Working through changes to a nanobody against OsmC

The starting design is a nanobody modelled with all three CDR loops against the strands and C-terminal tail of osmotically inducible protein OsmC from Flavobacteriales. Every structure and outcome here is a computer prediction, and none has been checked by experiment.

Target: MGKAGFGQKIKKNIFIAMQVKLTHKKEFHSSISNGRGHSISIDNNTDVNSKGPSPMELVLMGVAGCSSIGIVRILKQQKTYFNNLEIIVDGKTKNSHPKIFTEIHAKVYVSGDVDSKKFYRAVDLTFKKYCSVSLTFSESTKIFYYVFVNNKQIFN

Starting binder: QVQLVESGGGLVQPGGSLRLSCAASGSIISFSDMGWYRQAPGKQRELVAHIIYNGSTNYADSVKGRFTISRDNAKNTVYLQMNSLKPEDTAVYYCNEVDLPRPRHDGKPPEPPTSWGQGTQVTVSS

The predicted pose of the binder on its target:
Amino acid sequence: MGKAGFGQKIKKNIFIAMQVKLTHKKEFHSSISNGRGHSISIDNNTDVNSKGPSPMELVLMGVAGCSSIGIVRILKQQKTYFNNLEIIVDGKTKNSHPKIFTEIHAKVYVSGDVDSKKFYRAVDLTFKKYCSVSLTFSESTKIFYYVFVNNKQIFN
Amino acid sequence: QVQLVESGGGLVQPGGSLRLSCAASGSIISFSDMGWYRQAPGKQRELVAHIIYNGSTNYADSVKGRFTISRDNAKNTVYLQMNSLKPEDTAVYYCNEVDLPRPRHDGKPPEPPTSWGQGTQVTVSS
Repeated sequence: MGKAGFGQKIKKNIFIAMQVKLTHKKEFHSSISNGRGHSISIDNNTDVNSKGPSPMELVLMGVAGCSSIGIVRILKQQKTYFNNLEIIVDGKTKNSHPKIFTEIHAKVYVSGDVDSKKFYRAVDLTFKKYCSVSLTFSESTKIFYYVFVNNKQIFN
Repeated sequence: QVQLVESGGGLVQPGGSLRLSCAASGSIISFSDMGWYRQAPGKQRELVAHIIYNGSTNYADSVKGRFTISRDNAKNTVYLQMNSLKPEDTAVYYCNEVDLPRPRHDGKPPEPPTSWGQGTQVTVSS
């Protein structure tokens, strides 16, 4: 953070840091907290005794969560009401190590009396400009989104 | 990697019924849009029924009212109940994820499913 010279106004550079803490529990199970009273469990991909999602699933959960917030914010600004909003996020990985995501596909479904053009615009703006989680990956991972109003796919 | 295994085909007389099964292993398909396709000799593979993640179904006009797609998420399996079968239903039947048209914002065309199972033969003849 820099300070202005005498007699001048400057914009302060603000570095916003987010922090989480992992506490190991047992084997591959851990708890991760944000220090504001929220926590989640994580585990590996073995599903029989898994105590939480895998780390790669957390990435997909982040995309779904971030995009839903962006979409809902824009719909509120449009005064667009909806009955239900669901987002299915699929990740495709490399076949070789490290098996990183190469593509993430977000299928966005809204139900209700919703104007298809307004909804498409809300989703498009979210993924192109406002979904910071998906944009964080955009240089290494192709992000695709698909828009459905009452189970019918909508195109621009 | 998901493996999809089709079964339940066979030889049946016109008017008969068959129930096809698509068992998935290696991944859970409960959030997937799944479909049944068929391919008759000399024809392109066509989607005849699909079920989206929330249970909504869609059918090709040629099978509407005769075929019913369903899903049992506990068994990780999709079914196709085929009633009132006709000779023109003769084909190899495949299940797969539904091929969605991709948005053109990256300039690339839609990509169809890249892999298919062996399928299950349905033959309708007297």

Numbering is sequential along each chain, and contacts name the binder residue first, then its target partners. In CDR1, Phe31 rests on Ile88, and Asp33 pairs with Lys107 and hydrogen-bonds to Tyr109. CDR2 sets Tyr53 against Glu86, Ile88 and Tyr109, with Ile52, Asn54 and Ser56 around Asn151. CDR3 lays Leu100 on Lys107, Tyr146 and Phe148, and Pro101 on Gln153 and Phe155. Each variant is built on the incumbent, the best design so far.

The first variant is I52L+R102G+P103Y+P113S. Ile52 touches Asn151, Pro113 has no regular partner, and Arg102 and Pro103 lie on Tyr146, the arginine near the like-charged Lys92. The set is likely beneficial for binding and becomes the incumbent.

The pose shifts. Tyr103 lies against Tyr120, Tyr145 and Phe155, pairs backbones with Tyr145 and hydrogen-bonds to the Asn156 backbone. Leu52 keeps Asn151, Gly102 grazes Tyr145 and Tyr146, and Ser113 stays free. Glu97 gains a salt bridge to Lys107, though it nears Asp90, and Arg104 approaches Lys142. Added aromatic packing and relief of the repulsion at Lys92 may both help.

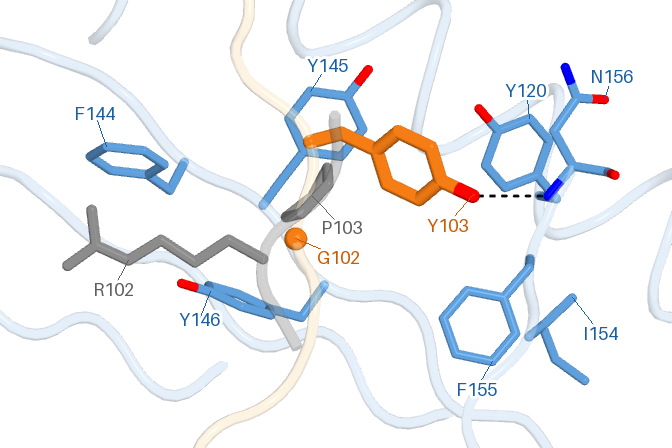
P103Y and R102G near target Tyr120, Tyr145 and Phe155, with old side chains gray, new ones orange and target residues blue. Throughout, dashed lines are the polar contacts of just the one model drawn; some don't hold up in repeat predictions, and the text doesn't count them.

Next is S32N+G55D+G102R+S113Y. Of the old residues only Gly102 reaches the target, brushing Tyr145 and Tyr146. The predicted annotation is strongly affinity-reducing, with no reliable docking. Arginine, tolerated at the start, may not fit the shifted loop, but the contacts don't settle it.

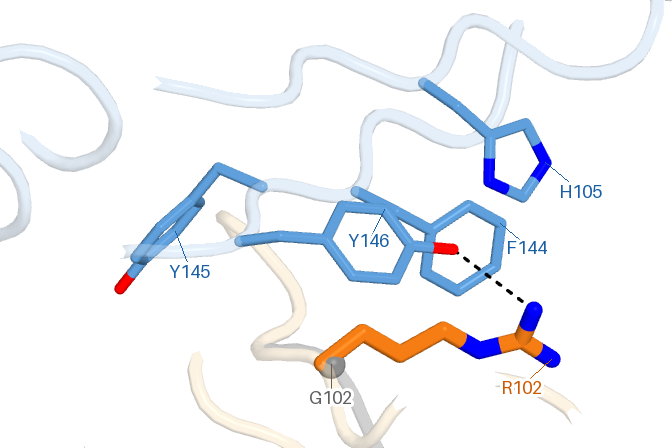
G102R near target His105, Phe144, Tyr145 and Tyr146.

D33E+Y53N+N54D+S56G alters Asp33's links to Lys107 and Tyr109, Tyr53's packing and hydrogen bond to Glu86, and the Asn54 and Ser56 contacts with Asn151. Computed against the incumbent, the outcome is sharply negative for binding, and the pose becomes uncertain. Asparagine probably cannot cover Ile88 and Tyr109 as a ring does.

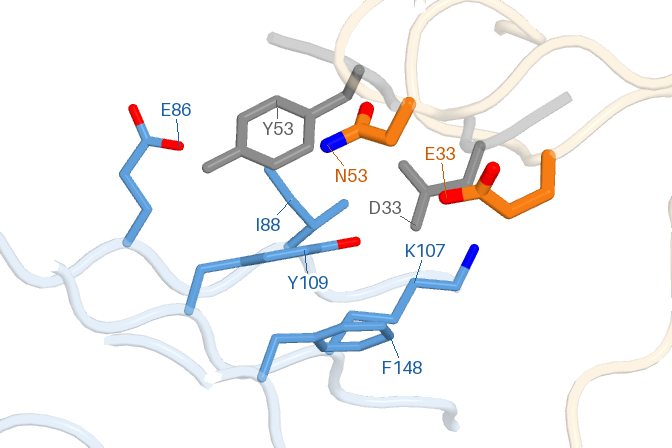
Y53N and D33E beside target Glu86, Ile88, Lys107 and Tyr109.

D33N+L52R+Y53G+S56V revisits Asp33 at Lys107, Tyr53 at Ile88, and Leu52 and Ser56 at Asn151. Honestly, the prediction looks like a big step backward, with no settled complex. Losing both the acid and the ring could explain it.

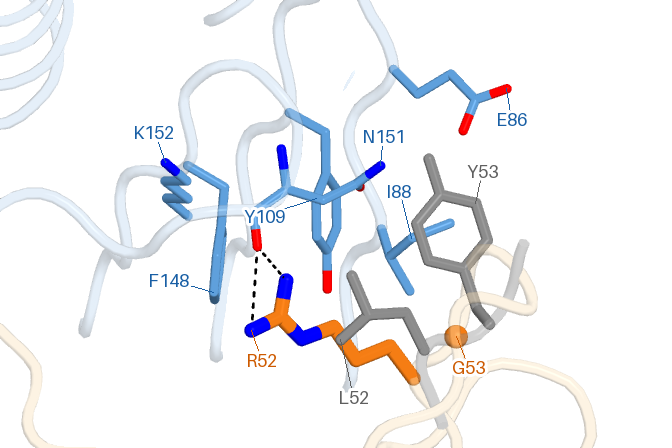
L52R and Y53G near target Ile88, Tyr109 and Asn151.

Y53P+G102H+Y103N+H105F replaces Tyr53 on Ile88, Gly102 and Tyr103 by Tyr145, and His105, which touches Ser138 and pairs backbones with Ile143. This form is predicted to grip far less tightly and has no dependable pose. Removing both tyrosines plausibly weakens two separate patches.

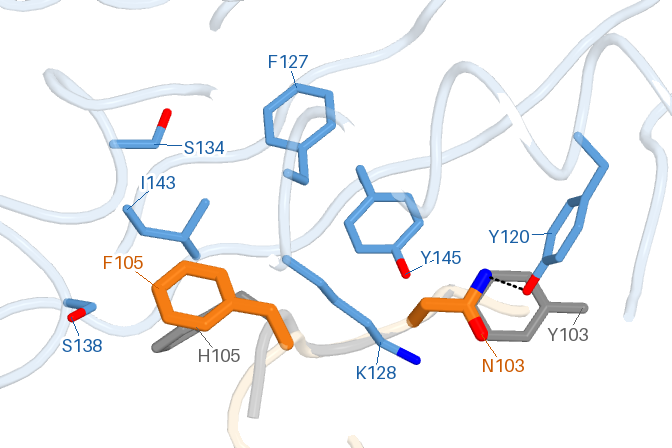
Y103N and H105F near target Tyr120, Ser138, Ile143 and Tyr145.

In D33S+Y53L+L100N+R104G, Asp33 and Tyr53 give up their places by Tyr109. Leu100 has been lying on Tyr146, Phe148 and Gln153, and Arg104 on Lys142 and Phe144. Next to the incumbent, modelled binding is much worse, without a clear placement. Polar asparagine may suit the aromatic surface under Leu100 poorly.

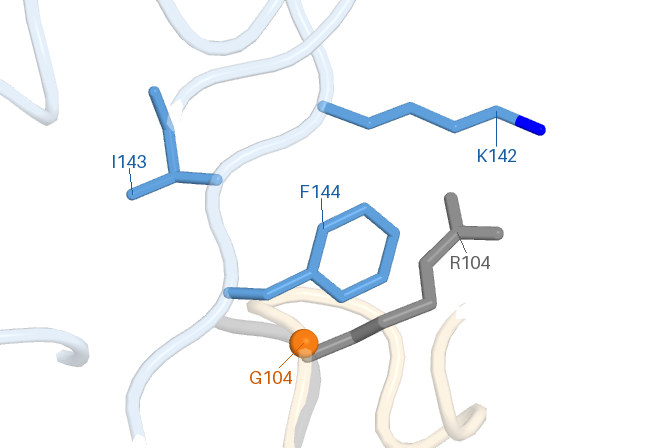
R104G beside target Lys142, Ile143 and Phe144.

L52V+P101D+Y103G+R104K involves Leu52 at Asn151, Arg104 at Phe144, and Pro101 and Tyr103, which both touch Phe155. It is likely very detrimental to binding, and docking is unresolved. Aspartate and glycine would offer that phenylalanine little nonpolar surface.

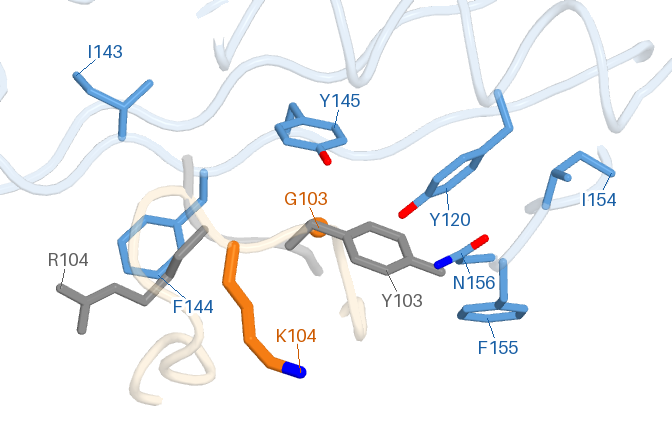
Y103G and R104K near target Tyr120, Phe144, Tyr145 and Phe155.

F31I+P101E+G102T+Y103T changes Phe31 on Ile88 and the CDR3 stretch along Gln153, Phe155 and Tyr145. The computed annotation is heavily affinity-reducing, with no trustworthy pose. Consecutive branched threonines might distort the loop as well as shrink its packing surface.

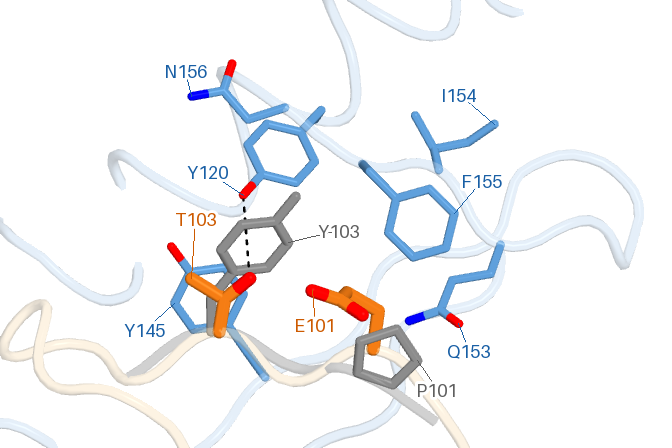
Y103T and P101E near target Tyr145, Gln153 and Phe155.

N58D+L100P+P101L+Y103F swaps Asn58, which has no stable contact, along with Leu100 on Phe148 and Pro101 and Tyr103 on Phe155. The computed outcome is strongly negative for binding, and no convincing complex forms. Phenylalanine lacks the hydroxyl that could reach target Asn156, but moving a proline may matter as much.

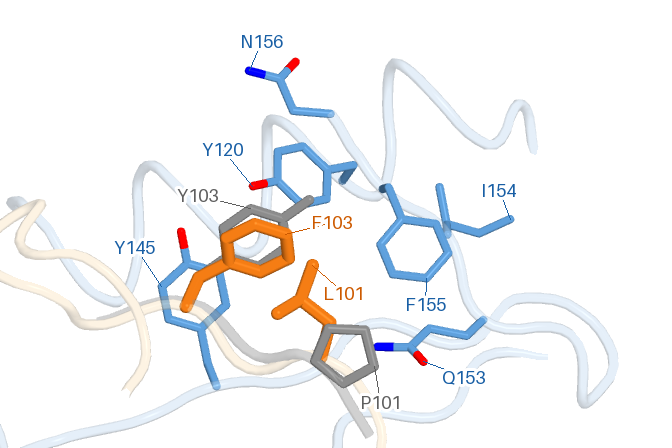
Y103F and P101L near target Tyr120, Tyr145 and Phe155.

N54Y+S56F+E97R+P110Q replaces Asn54 and Ser56 at Asn151, Glu97 at Lys107, and Pro110, which skims Phe144. Frankly, it looks like a major predicted setback, with the placement in doubt. Arginine would face the target's lysine with a like charge, and two rings may crowd Asn151.

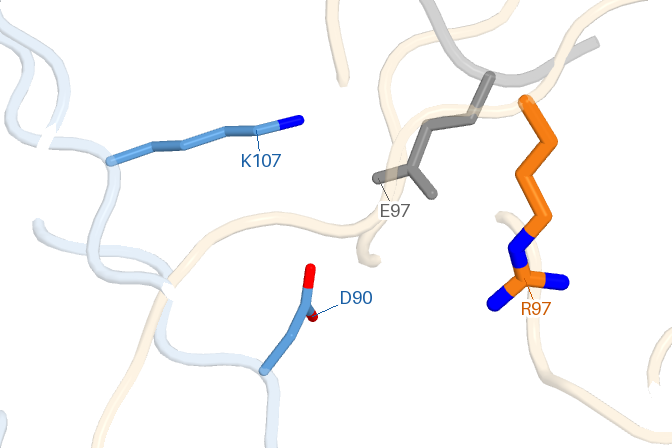
E97R overlaid on the incumbent's pose, near target Asp90 and Lys107.

N54L+S56L+Y103V+E111Y also changes the pair at Asn151, plus Tyr103 on Tyr145 and Glu111, in marginal contact with Lys142. The expected grip is far looser, and no pose stands out. Leucine side chains cannot hydrogen-bond to the target's asparagine, which may contribute.

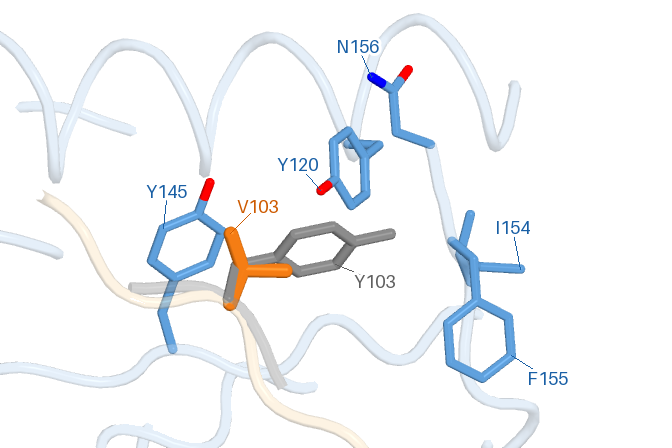
Y103V near target Tyr120, Tyr145 and Phe155.

D33T+L52Q+Y53S+E111D takes Asp33 from Lys107, Leu52 from Asn151, Tyr53 from Ile88 and Glu111 from the fringe of Lys142. It is predicted to bind much worse than the incumbent, with uncertain docking. Serine keeps a hydroxyl but presumably lacks the reach to meet target Glu86.

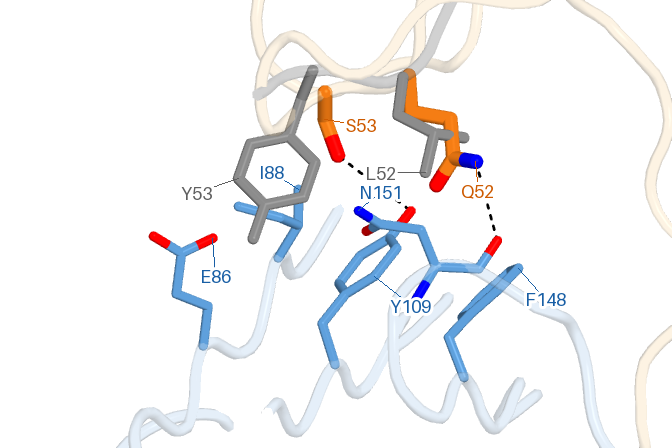
Y53S and L52Q near target Glu86, Ile88 and Asn151.

D33P+N54F+E97G+Y103F replaces both acids at Lys107, Asn54 at Asn151 and Tyr103 at Tyr145. It is likely highly detrimental to binding and yields no reliable arrangement. Leaving the target's lysine unpaired is a plausible cause, so Phe103 again cannot be judged alone.

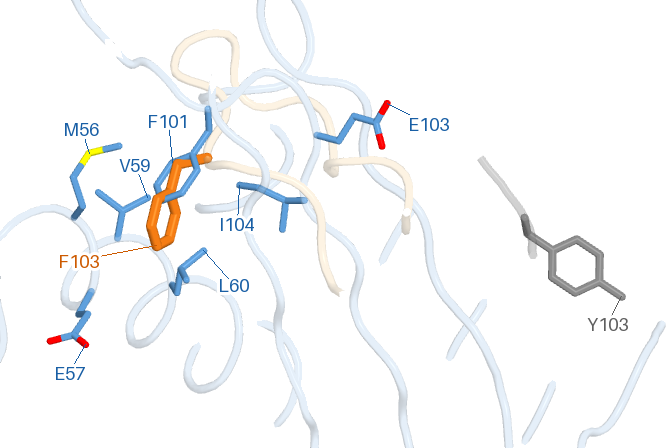
Y103F overlaid on the incumbent's pose, with target Met56, Leu60 and Phe101 among the residues drawn.

R104D+H105R+P109L+P110V works further along CDR3. Arg104 sits on Phe144 and the like-charged Lys142, His105 meets Ser138 and Ile143, Pro109 is free, and Pro110 skims Phe144. The predicted annotation is strongly affinity-enhancing, and this becomes the incumbent.

Asp104 stays on Phe144 without the repulsion, while Arg105 keeps Ser138 and the backbone pairing with Ile143. Leu109 now reaches Phe155, and Val110 settles on Phe144. Better charge matching and more nonpolar cover on these rings are reasonable explanations, though no change is tested alone.

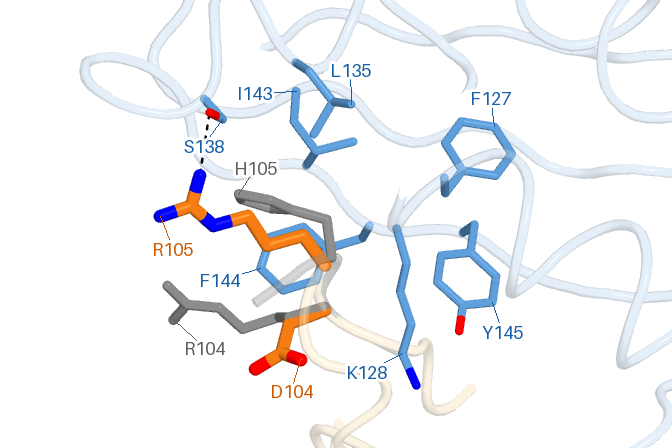
H105R and R104D near target Ser138, Ile143 and Phe144.

Y53R+N54H+Y103L+D104N alters Tyr53 at Glu86 and Ile88, Asn54 at Asn151, Tyr103 at Tyr145 and Asp104 at Phe144. Computed against the new incumbent, the outcome is steeply negative for binding, with no firm pose. Arginine could pair with the target's glutamate, but that may not repay the loss of both rings.

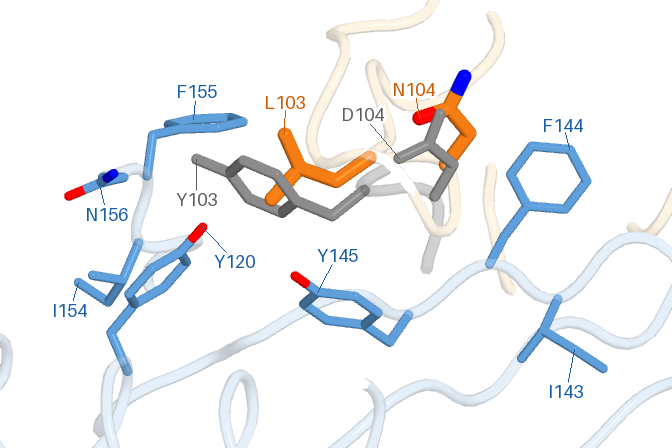
Y103L and D104N near target Tyr120, Phe144 and Tyr145.

P101M+Y103N+R105Y+G107D changes Pro101 and Tyr103 on Phe155, Arg105 at Ser138 and Ile143, and Gly107, which lightly touches Tyr120, Asp124, Lys128 and Tyr145. Honestly, this looks like a large step backward in predicted binding.

It still docks. Met101 keeps proline's contacts, and Asn103 keeps the Tyr145 backbone pairing and hydrogen-bonds to Tyr120. Tyr105 lies against Phe127, Lys128, Leu135 and Ile143 and bonds to the Phe127 backbone. Asp107 forms a salt bridge with Lys128, and Asp33 regains one with Lys107. However, Asn103 and Leu109 are off Phe155, and Tyr105 lacks the Ile143 backbone pairing. Those losses apparently outweigh the gains.

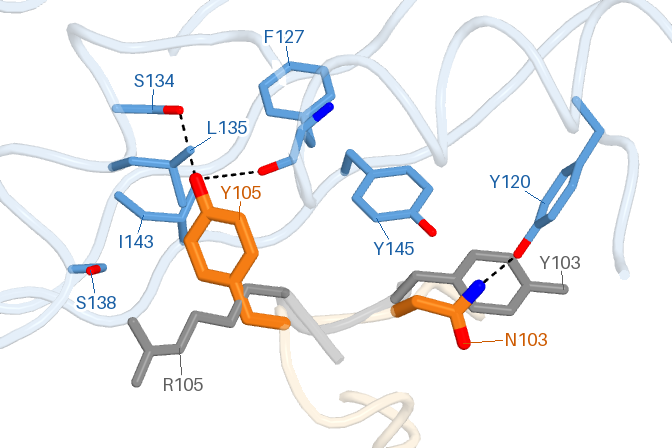
Y103N and R105Y near target Tyr120, Phe127, Ile143 and Tyr145.

V98Y+P101Y+Y103L+L109I replaces Val98, which grazes Lys107, and Pro101, Tyr103 and Leu109, all on Phe155. The modelled grip is much weaker, and the pose is indeterminate. Reshaping everything around that ring probably spoils the fit.

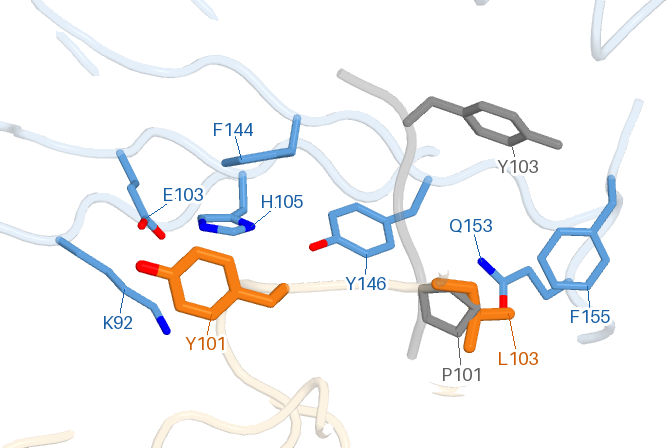
Y103L and P101Y overlaid on the incumbent's pose, near target Phe144, Tyr146 and Phe155.

The best design overall carries I52L+R102G+P103Y+R104D+H105R+P109L+P110V+P113S. Its predicted binding is far better than the start's, and its interface is modelled with confidence.

Final binder: QVQLVESGGGLVQPGGSLRLSCAASGSIISFSDMGWYRQAPGKQRELVAHILYNGSTNYADSVKGRFTISRDNAKNTVYLQMNSLKPEDTAVYYCNEVDLPGYDRDGKLVEPSTSWGQGTQVTVSS

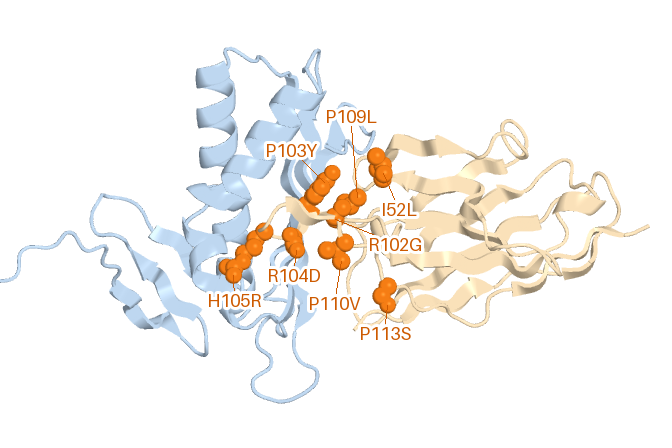
The final complex, with the target pale blue, the binder pale orange and side chains that differ from the start as orange spheres.

Since changes always come in groups, advice on single positions is inference. The predictions favor a CDR3 that pairs backbones with target Ile143 and Tyr145 and covers the nearby rings. That means tyrosine at binder position 103, nonpolar residues at 100, 101, 109 and 110 for target Phe148, Phe155 and Phe144, and glycine at 102, with Asp104 and Arg105 following.

Elsewhere they favor Phe31 and Tyr53 over target Ile88, acids at binder 33 and 97 by target Tyr109 and Lys107, and Leu52 with small polar residues at 54 and 56 around target Asn151. They argue against replacing Tyr53 or Tyr103, since every variant that does so falls far behind. They also suggest keeping positive charges away from target Lys92, Lys107 and Lys142, and not trading the backbone pairing or the cover on Phe155 for new peripheral contacts.